# Shaping a minibinder for a Pseudomonas XRE regulator

The target is an XRE family transcriptional regulator from Pseudomonas, and the binder is a helical miniprotein of 93 residues.

Target sequence: MKRQDCVSCGMHNAMHWFEDRNFEVDFKALKKSVPRLSGWQCEACSEIELDPESAQRYSDASDELVYQSRREVANEMKRIRRKLHFTQRAAVELLSGGGHNAFSRYERAEIDPPKPLFVLMHLLDRHPELVEDIKSISEGKAPWHPPSPREGKHSLT

Starting binder: SGEIDFKRTMKKIRRLKEKIKKNKDEKKPLQERIHNLIKMLVKPVLLDPEKVSKKEIKELIELLEELVKDEDIDEKLKEILKKMIKRAKKKLN

Predicted starting complex, target first:
């Protein structure tokens, strides 16, 4: 039995060898099992030190989940844009701003969309009628202001 | 150890640190990888210091101190790094 000090907490002879242990990596809503890993675990602080091969396999699985997540975000951006009948150029002009290739890059998973844009896309997916309000704002109409009393008066609660 | 290239691994850790700045929502997996790579570098320094040059130990300490100061690194990890720094400094004269 090979016993070592813990590199994390310093407890003497606290690392115990394990093998054939399955680990789960997760990223956002995605999960993946990484089977038959080996390494050491500290009996004092519970820190795990995977052996080099196991650490690489764990890291590769984590990278795969991150990439899968980016592809799923890219697919959602594309699905919603197409549902709303926007070209990539129109979506930049109306929704995201920035460089004219921005939506192409989001949809190829080159970069993630900014969080506000991703949230806006999901709101438009659920409430496509809001596109008309967005067009009005984009056309230089007056900034949002409170509805007049007449507009909101039909329900006095 | 001949299994660990200190310079190459420290460069990788710095690239991962910069990647967190550009991809904040990926911080958790990136930081886990940084943490694992750090444990690989620190192990020979703390357990077999005669196999590591004093230059490599000093360079590792500088990297750990950079990470402790980094605003994107979690406080829990920073506390572990501080303990590692203290122990690694004892391996120098």
């Amino acid at each position: 039995m090979k016993r070592q000090d813990c590199v994390s907490c310093g407890m003497h002879n606290a690392m115990h060898w394990f093998e054939d242990r399955n680990f789960e990596v997760d990223f956002k809503a995605l999960k993946k099992s990484v089977p038959r890993l080996s390494g050491w675990q500290c009996e004092a602080c519970s820190e795990i030190e995977l052996d080099p091969e196991s650490a690489q396999r764990y890291s590769d699985a984590s990278d795969e989940l991150v990439y899968q997540s980016r592809r799923e975000v890219a697919n959602e951006m594309k699905r919603i844009r197409r549902k709303l009948h926007f070209t990539q150029r129109a979506a930049v002009e109306l929704l995201s701003g920035g460089g004219h290739n921005a939506f192409s890059r989001y949809e190829r998973a080159e970069i993630d969309p900014p969080k506000p844009l991703f949230v806006l896309m999901h709101l438009l997916d659920r409430h496509p009628e809001l596109v008309e309000d967005i067009k009005s704002i984009s056309e230089g109409k007056a900034p949002w202001h409170p509805p007049s009393p007449r507009e909101g008066k039909h329900s006095l609660t | 150890s001949g299994e660990i290239d200190f310079k190459r691994t420290m460069k990788k850790i710095r690239r991962l640190k910069e990647k967190i700045k550009k991809n904040k929502d990926e911080k958790k997996p990136l930081q886990e990888r940084i943490h694992n790579l750090i444990k690989m570098l620190v192990k020979p320094v703390l357990l077999d210091p005669e196999k590591v040059s004093k230059k490599e130990i000093k360079e590792l300490i500088e990297l750990l101190e950079e990470l402790v100061k980094d605003e994107d690194i979690d406080e829990k990890l920073k506390e572990i790094l501080k303990k590692m720094i203290k122990r690694a400094k004892k391996k120098l004269n």

The site on the target includes a loop from Q4 to G10, a strand from E47 to L50, and a helical surface carrying Y58, D63, V66 and R70, with D26 to K28 alongside. Every structure and binding outcome here comes from computation, and none from experiment.

Each step makes one substitution in the binder and compares it with the baseline, the best design so far.

## Step 1: K28M

Binder K28, in helix 2, forms a salt bridge with target D26. Would swapping the baseline for the K28M variant improve predicted binding?

Prediction: No, a large setback. The variant has no reliable placement on the target. Methionine keeps much of lysine's length without its charge, so the lost attraction may be responsible.

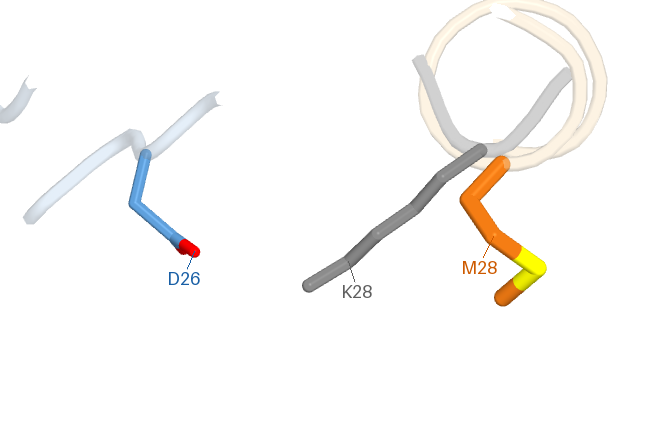
Overlay of K28M near target D26, with the old side chain gray, the new one orange and the target residue blue. The close-ups each come from a single predicted structure, whose polar contacts are dashed; a bond that most other predictions lack is treated as absent in the text.

## Step 2: E3Y

Binder E3 sits in a loop, with no lasting target contact. Would the E3Y variant be expected to bind less well than the baseline?

Prediction: Yes, far less well. The binder adopts another pose, where Y3 lies against target I48, E49, L50 and Y58, with hydrogen bonds to the L50 backbone and Y58. These new contacts apparently cannot make up for the original arrangement.

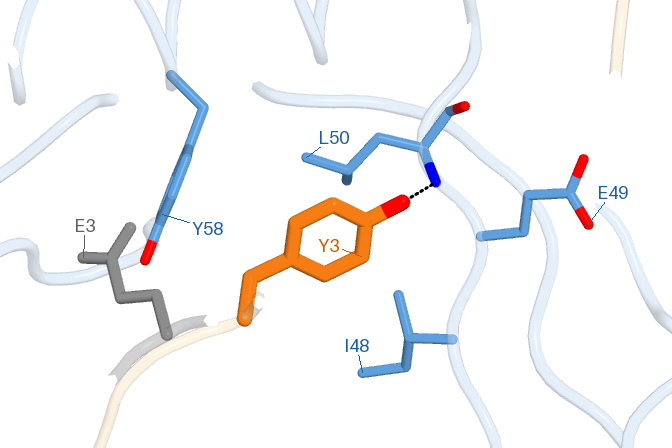
Overlay of E3Y with target I48, E49, L50 and Y58.

## Step 3: K43F

In helix 2, binder K43 hydrogen-bonds to target Q4, rests against V7 and forms a salt bridge with E49. Does K43F leave modelled binding better or worse?

Prediction: Much worse. No convincing complex emerges, probably because an aromatic ring can replace neither the hydrogen bond nor the charge pairing.

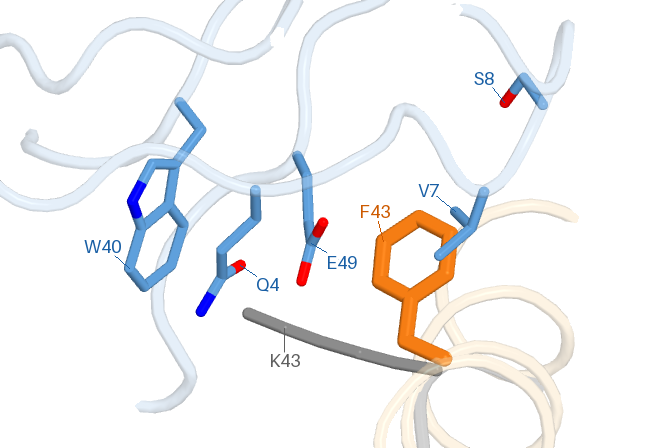
Overlay of K43F with target Q4, V7, S8, W40 and E49.

## Step 4: L47F

Binder L47, also in helix 2, nestles against target Q4 and V7. Would a move to L47F improve the design?

Prediction: No, a setback. The binder docks differently, with F47 against target F27 and V66. The bulkier ring may fit poorly where leucine meets the loop.

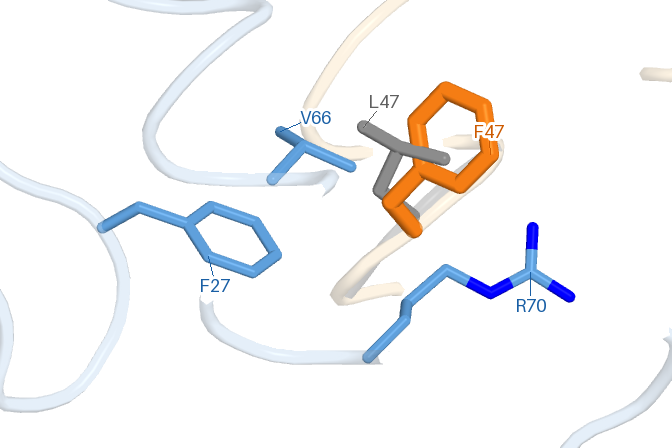
Overlay of L47F with target F27, V66 and R70.

## Step 5: E26F

Binder E26, in helix 2, touches target F27 and V66 and forms a salt bridge with R70. Would E26F weaken predicted binding?

Prediction: No, it binds about as well. F26 lies against the same residues, so nonpolar contact may offset the missing salt bridge. The baseline keeps glutamate.

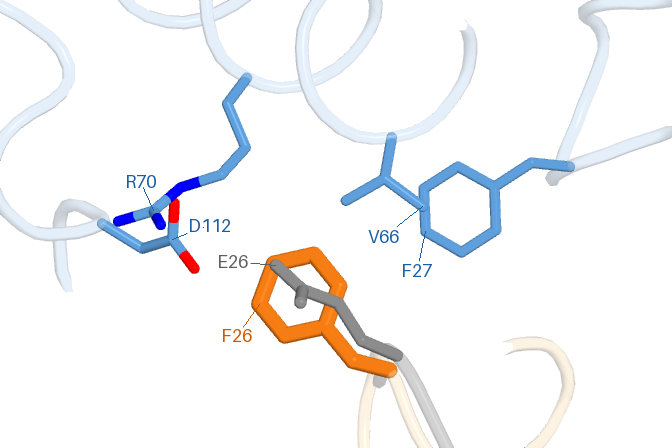
E26F with target F27, V66, R70 and D112.

## Step 6: E26D

Aspartate shortens the same glutamate, which reaches target F27, V66 and R70, while keeping its charge. Is computed binding better or worse with E26D?

Prediction: Far worse. The binder finds no dependable pose. Since phenylalanine is tolerated here, reach and contact surface seem to matter more than negative charge.

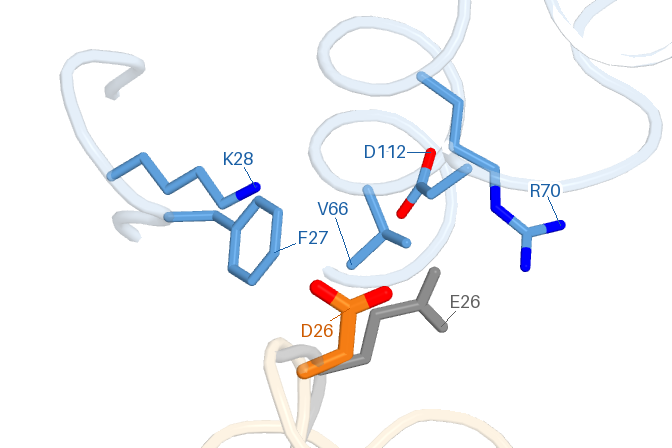
Overlay of E26D with target F27, K28, V66, R70 and D112.

## Step 7: L47N

This substitution puts a polar amide where binder L47 meets target Q4 and V7. Would L47N be an improvement on the baseline?

Prediction: No, a major setback. N47 still touches Q4 and hydrogen-bonds to the target D5 backbone, but leaves V7, while binder R87 loses its hydrogen bond to the target C6 backbone. A medium-sized nonpolar side chain appears to suit this spot.

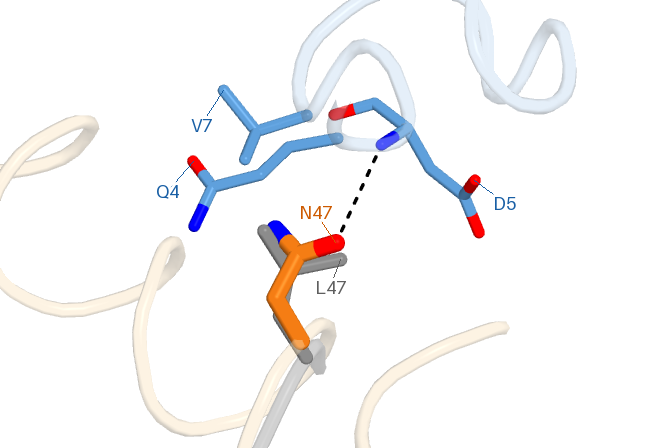
L47N with target Q4, D5 and V7.

## Step 8: K43N

Binder K43, the partner of target Q4, V7 and E49, becomes a shorter, neutral asparagine. Would K43N be expected to bind less well?

Prediction: Yes, much less well. The pose changes, and N43 touches and hydrogen-bonds to target S62. Polarity alone seems unable to replace lysine's reach and charge.

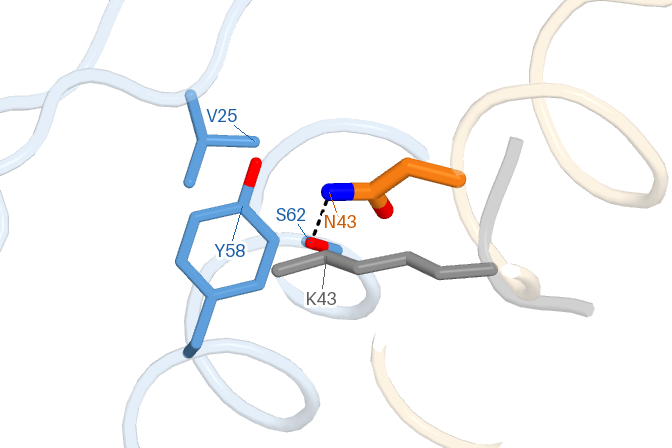
Overlay of K43N with target V25, Y58 and S62.

## Step 9: I80K

Binder I80, in helix 4, sits against target S8. Does I80K make predicted binding better or worse?

Prediction: Better. K80 forms a salt bridge with target E47, a charge match that probably explains the gain. Binder L47 also reaches target D5, and binder R87 gains a hydrogen bond to the target S8 backbone. I80K joins the baseline.

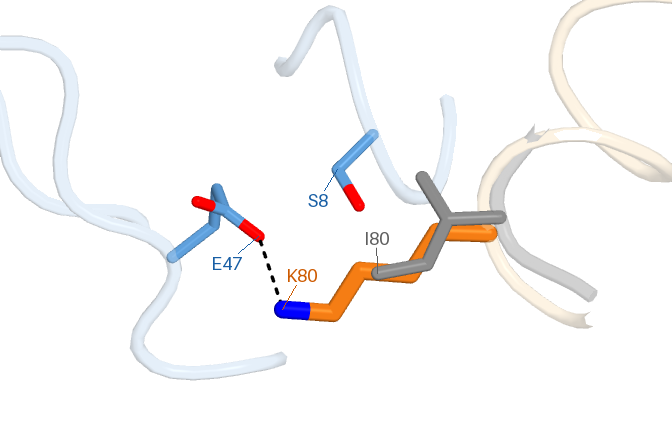
I80K with target S8 and E47.

## Step 10: M84A

One turn along helix 4, binder M84 leans on target S8. Would trimming it to alanine improve the design?

Prediction: No, a large setback. A84 makes no consistent target contact, and binder K39 loses touch with target V7, although binder L47 gains it. Methionine's bulk may help seat the binder against this loop.

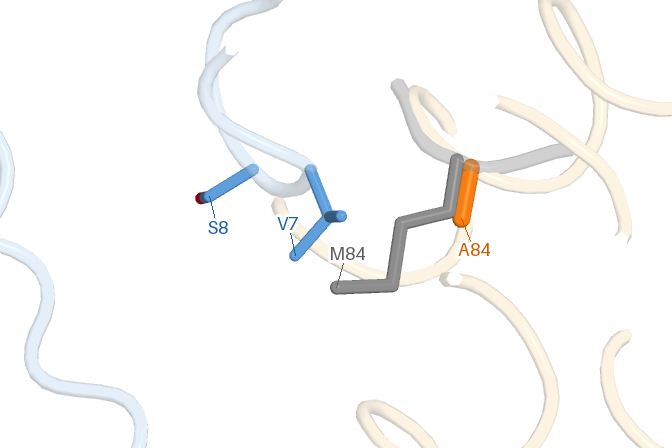
M84A with target V7 and S8.

## Step 11: K39T

Binder K39, in helix 2, touches target V7, forms a salt bridge with E47 and hydrogen-bonds to the I48 backbone. Would K39T weaken modelled binding?

Prediction: Yes, greatly. The variant cannot be placed with confidence. Short, uncharged threonine probably cannot engage the target's acidic strand as lysine does.

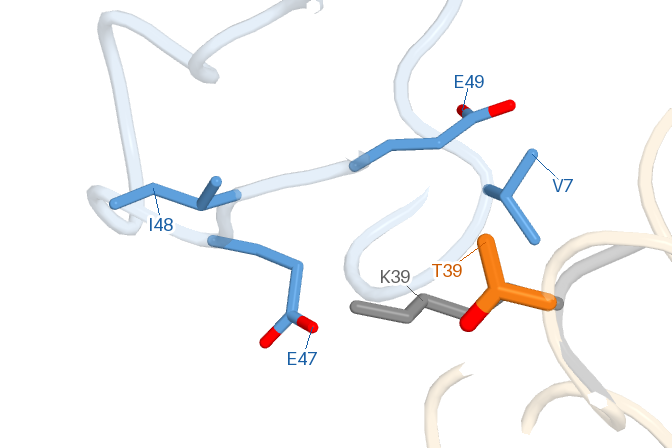
K39T with target V7, E47, I48 and E49.

## Step 12: E32I

Binder E32, in helix 2, lies against target Y58 and hydrogen-bonds to it. Is binding expected to be better or worse with E32I?

Prediction: Better. I32 keeps the contact without the hydrogen bond, suggesting that the tyrosine ring favors a nonpolar neighbor. Binder E26 also no longer sits near the like-charged target D112. E32I is carried forward.

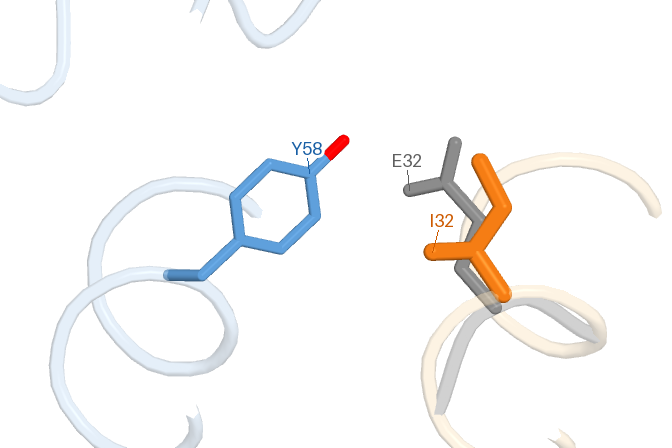
E32I with target Y58.

## Step 13: K43L

In this baseline, binder K43 still engages target Q4, V7 and E49. Would switching to K43L improve predicted binding?

Prediction: No, a severe setback. No trustworthy pose results. Leucine could suit V7 but offers nothing to the polar groups of Q4 or E49. With aromatic, amide and aliphatic replacements all faring badly, lysine's long, charged side chain looks important.

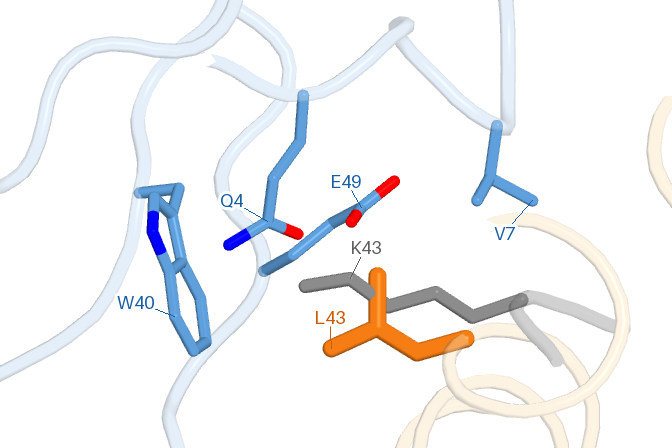
K43L with target Q4, V7, W40 and E49.

## Step 14: N36L

Binder N36, in helix 2, only grazes target L50. Would the N36L variant be expected to bind less well than the baseline?

Prediction: No, it binds better. L36 settles against target L50 and Y58, plausibly covering a hydrophobic patch beside binder I32. Binder D25 gains a salt bridge with target R70 and binder K39 touches target E49, while binder K28 loses its bridge to target D26. N36L enters the baseline.

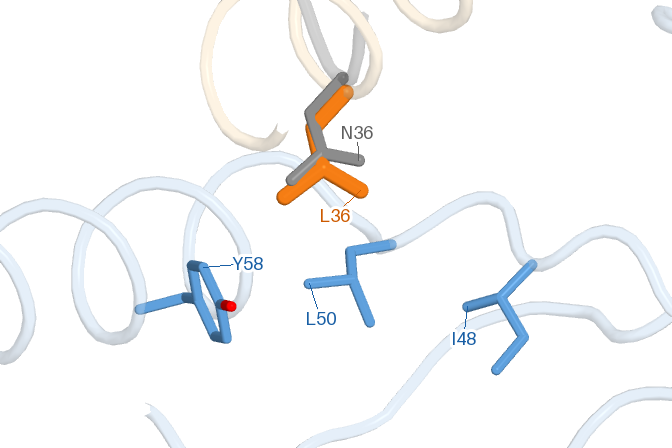
N36L with target I48, L50 and Y58.

## Step 15: N23H

Binder N23, in a loop, just brushes target R70. Does N23H leave computed binding better or worse?

Prediction: Neither; it looks about equal. H23 meets R70 just as lightly, so the position seems peripheral. Asparagine stays.

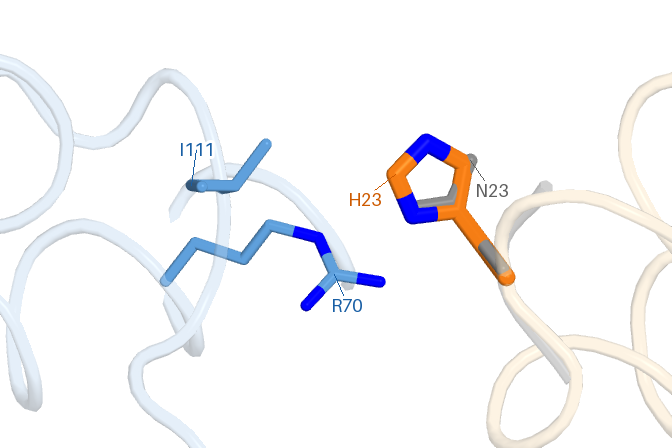
N23H with target R70 and I111.

## Step 16: K90E

Binder K90, in helix 4, has no regular partner on the target. Would reversing its charge with K90E improve the design?

Prediction: No, it is a lateral change. E90 also stays clear of the target, presumably too distant for its charge to matter. The baseline is unchanged.

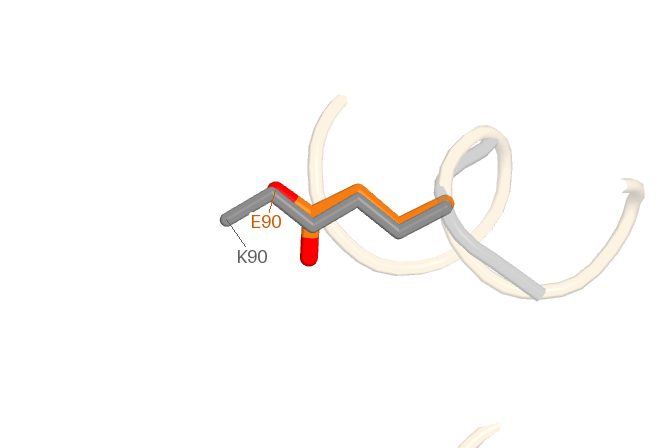
K90E, with no target residue near enough to draw.

## Step 17: P29D

Binder P29, in helix 2, rests against target F27. Would P29D reduce predicted binding?

Prediction: Yes, sharply. D29 leaves F27 and hydrogen-bonds to target S62, as does binder R33, while binder D25 loses its salt bridge with target R70. A charged group is probably a poor substitute for proline's rigid, nonpolar ring beside an aromatic residue.

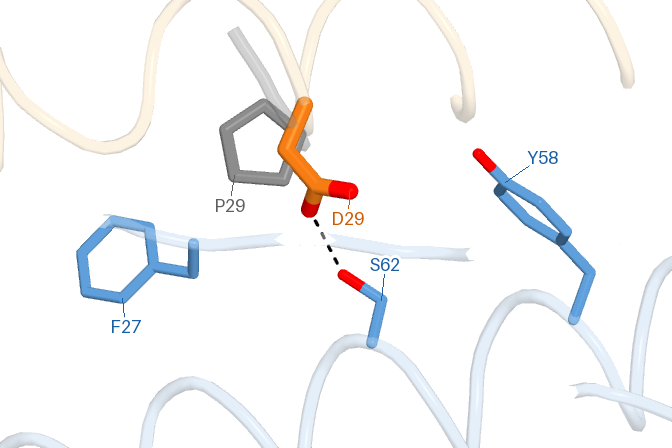
P29D with target F27, Y58 and S62.

## Step 18: R87D

Binder R87, in helix 4, hydrogen-bonds to the target backbone at V7 and S8. Is modelled binding better or worse with R87D?

Prediction: Neither; the two look about level. D87 has no stable target contact, binder K83 now meets target C9, and binder V42 leaves target V7. The contacts do not clearly explain why losing the hydrogen bonds costs so little. Arginine is kept.

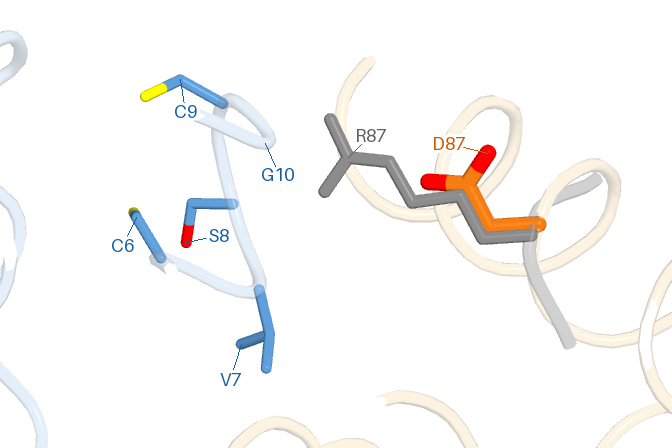
R87D with target C6, V7, S8, C9 and G10.

## The resulting design

The best design carries I80K, E32I and N36L. It is predicted to bind far better than the starting binder, and its interface is modelled with confidence.

Final binder: SGEIDFKRTMKKIRRLKEKIKKNKDEKKPLQIRIHLLIKMLVKPVLLDPEKVSKKEIKELIELLEELVKDEDIDEKLKEKLKKMIKRAKKKLN

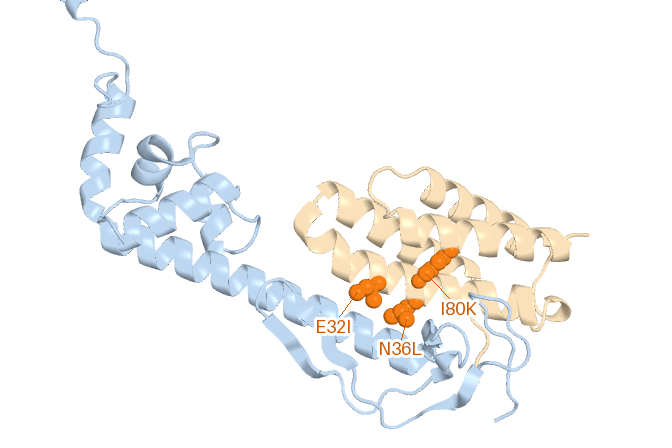
The whole final complex, with the target pale blue, the binder pale orange and the side chains from E32I, N36L and I80K as orange spheres.

## What this target wants from a binder

The predictions favor long, positive side chains facing the target's acidic strand: binder K39 and K80 for target E47, and binder K43 for target E49 and Q4. Beside these, they favor aliphatic residues, with binder I32 and L36 covering the patch formed by target L50 and Y58.

At the target loop around V7 and S8, the preferred partners are leucine at binder position 47 and methionine at 84. Near target F27, the predictions favor proline at binder position 29 and enough reach at 26, where glutamate and phenylalanine both serve. Binder K19 and R33 pair with target D63, and binder D25 with target K28 and R70, but these positions are untested. Binder positions 23, 87 and 90 each tolerate the one substitution tried.

The predictions argue against replacing binder K39 or K43 with neutral residues, shortening 26 or 84, putting aspartate at 29, or making 47 aromatic or polar. Binder K28 also deserves caution: methionine there is costly in the starting design, even though the lysine's salt bridge is absent from the final one.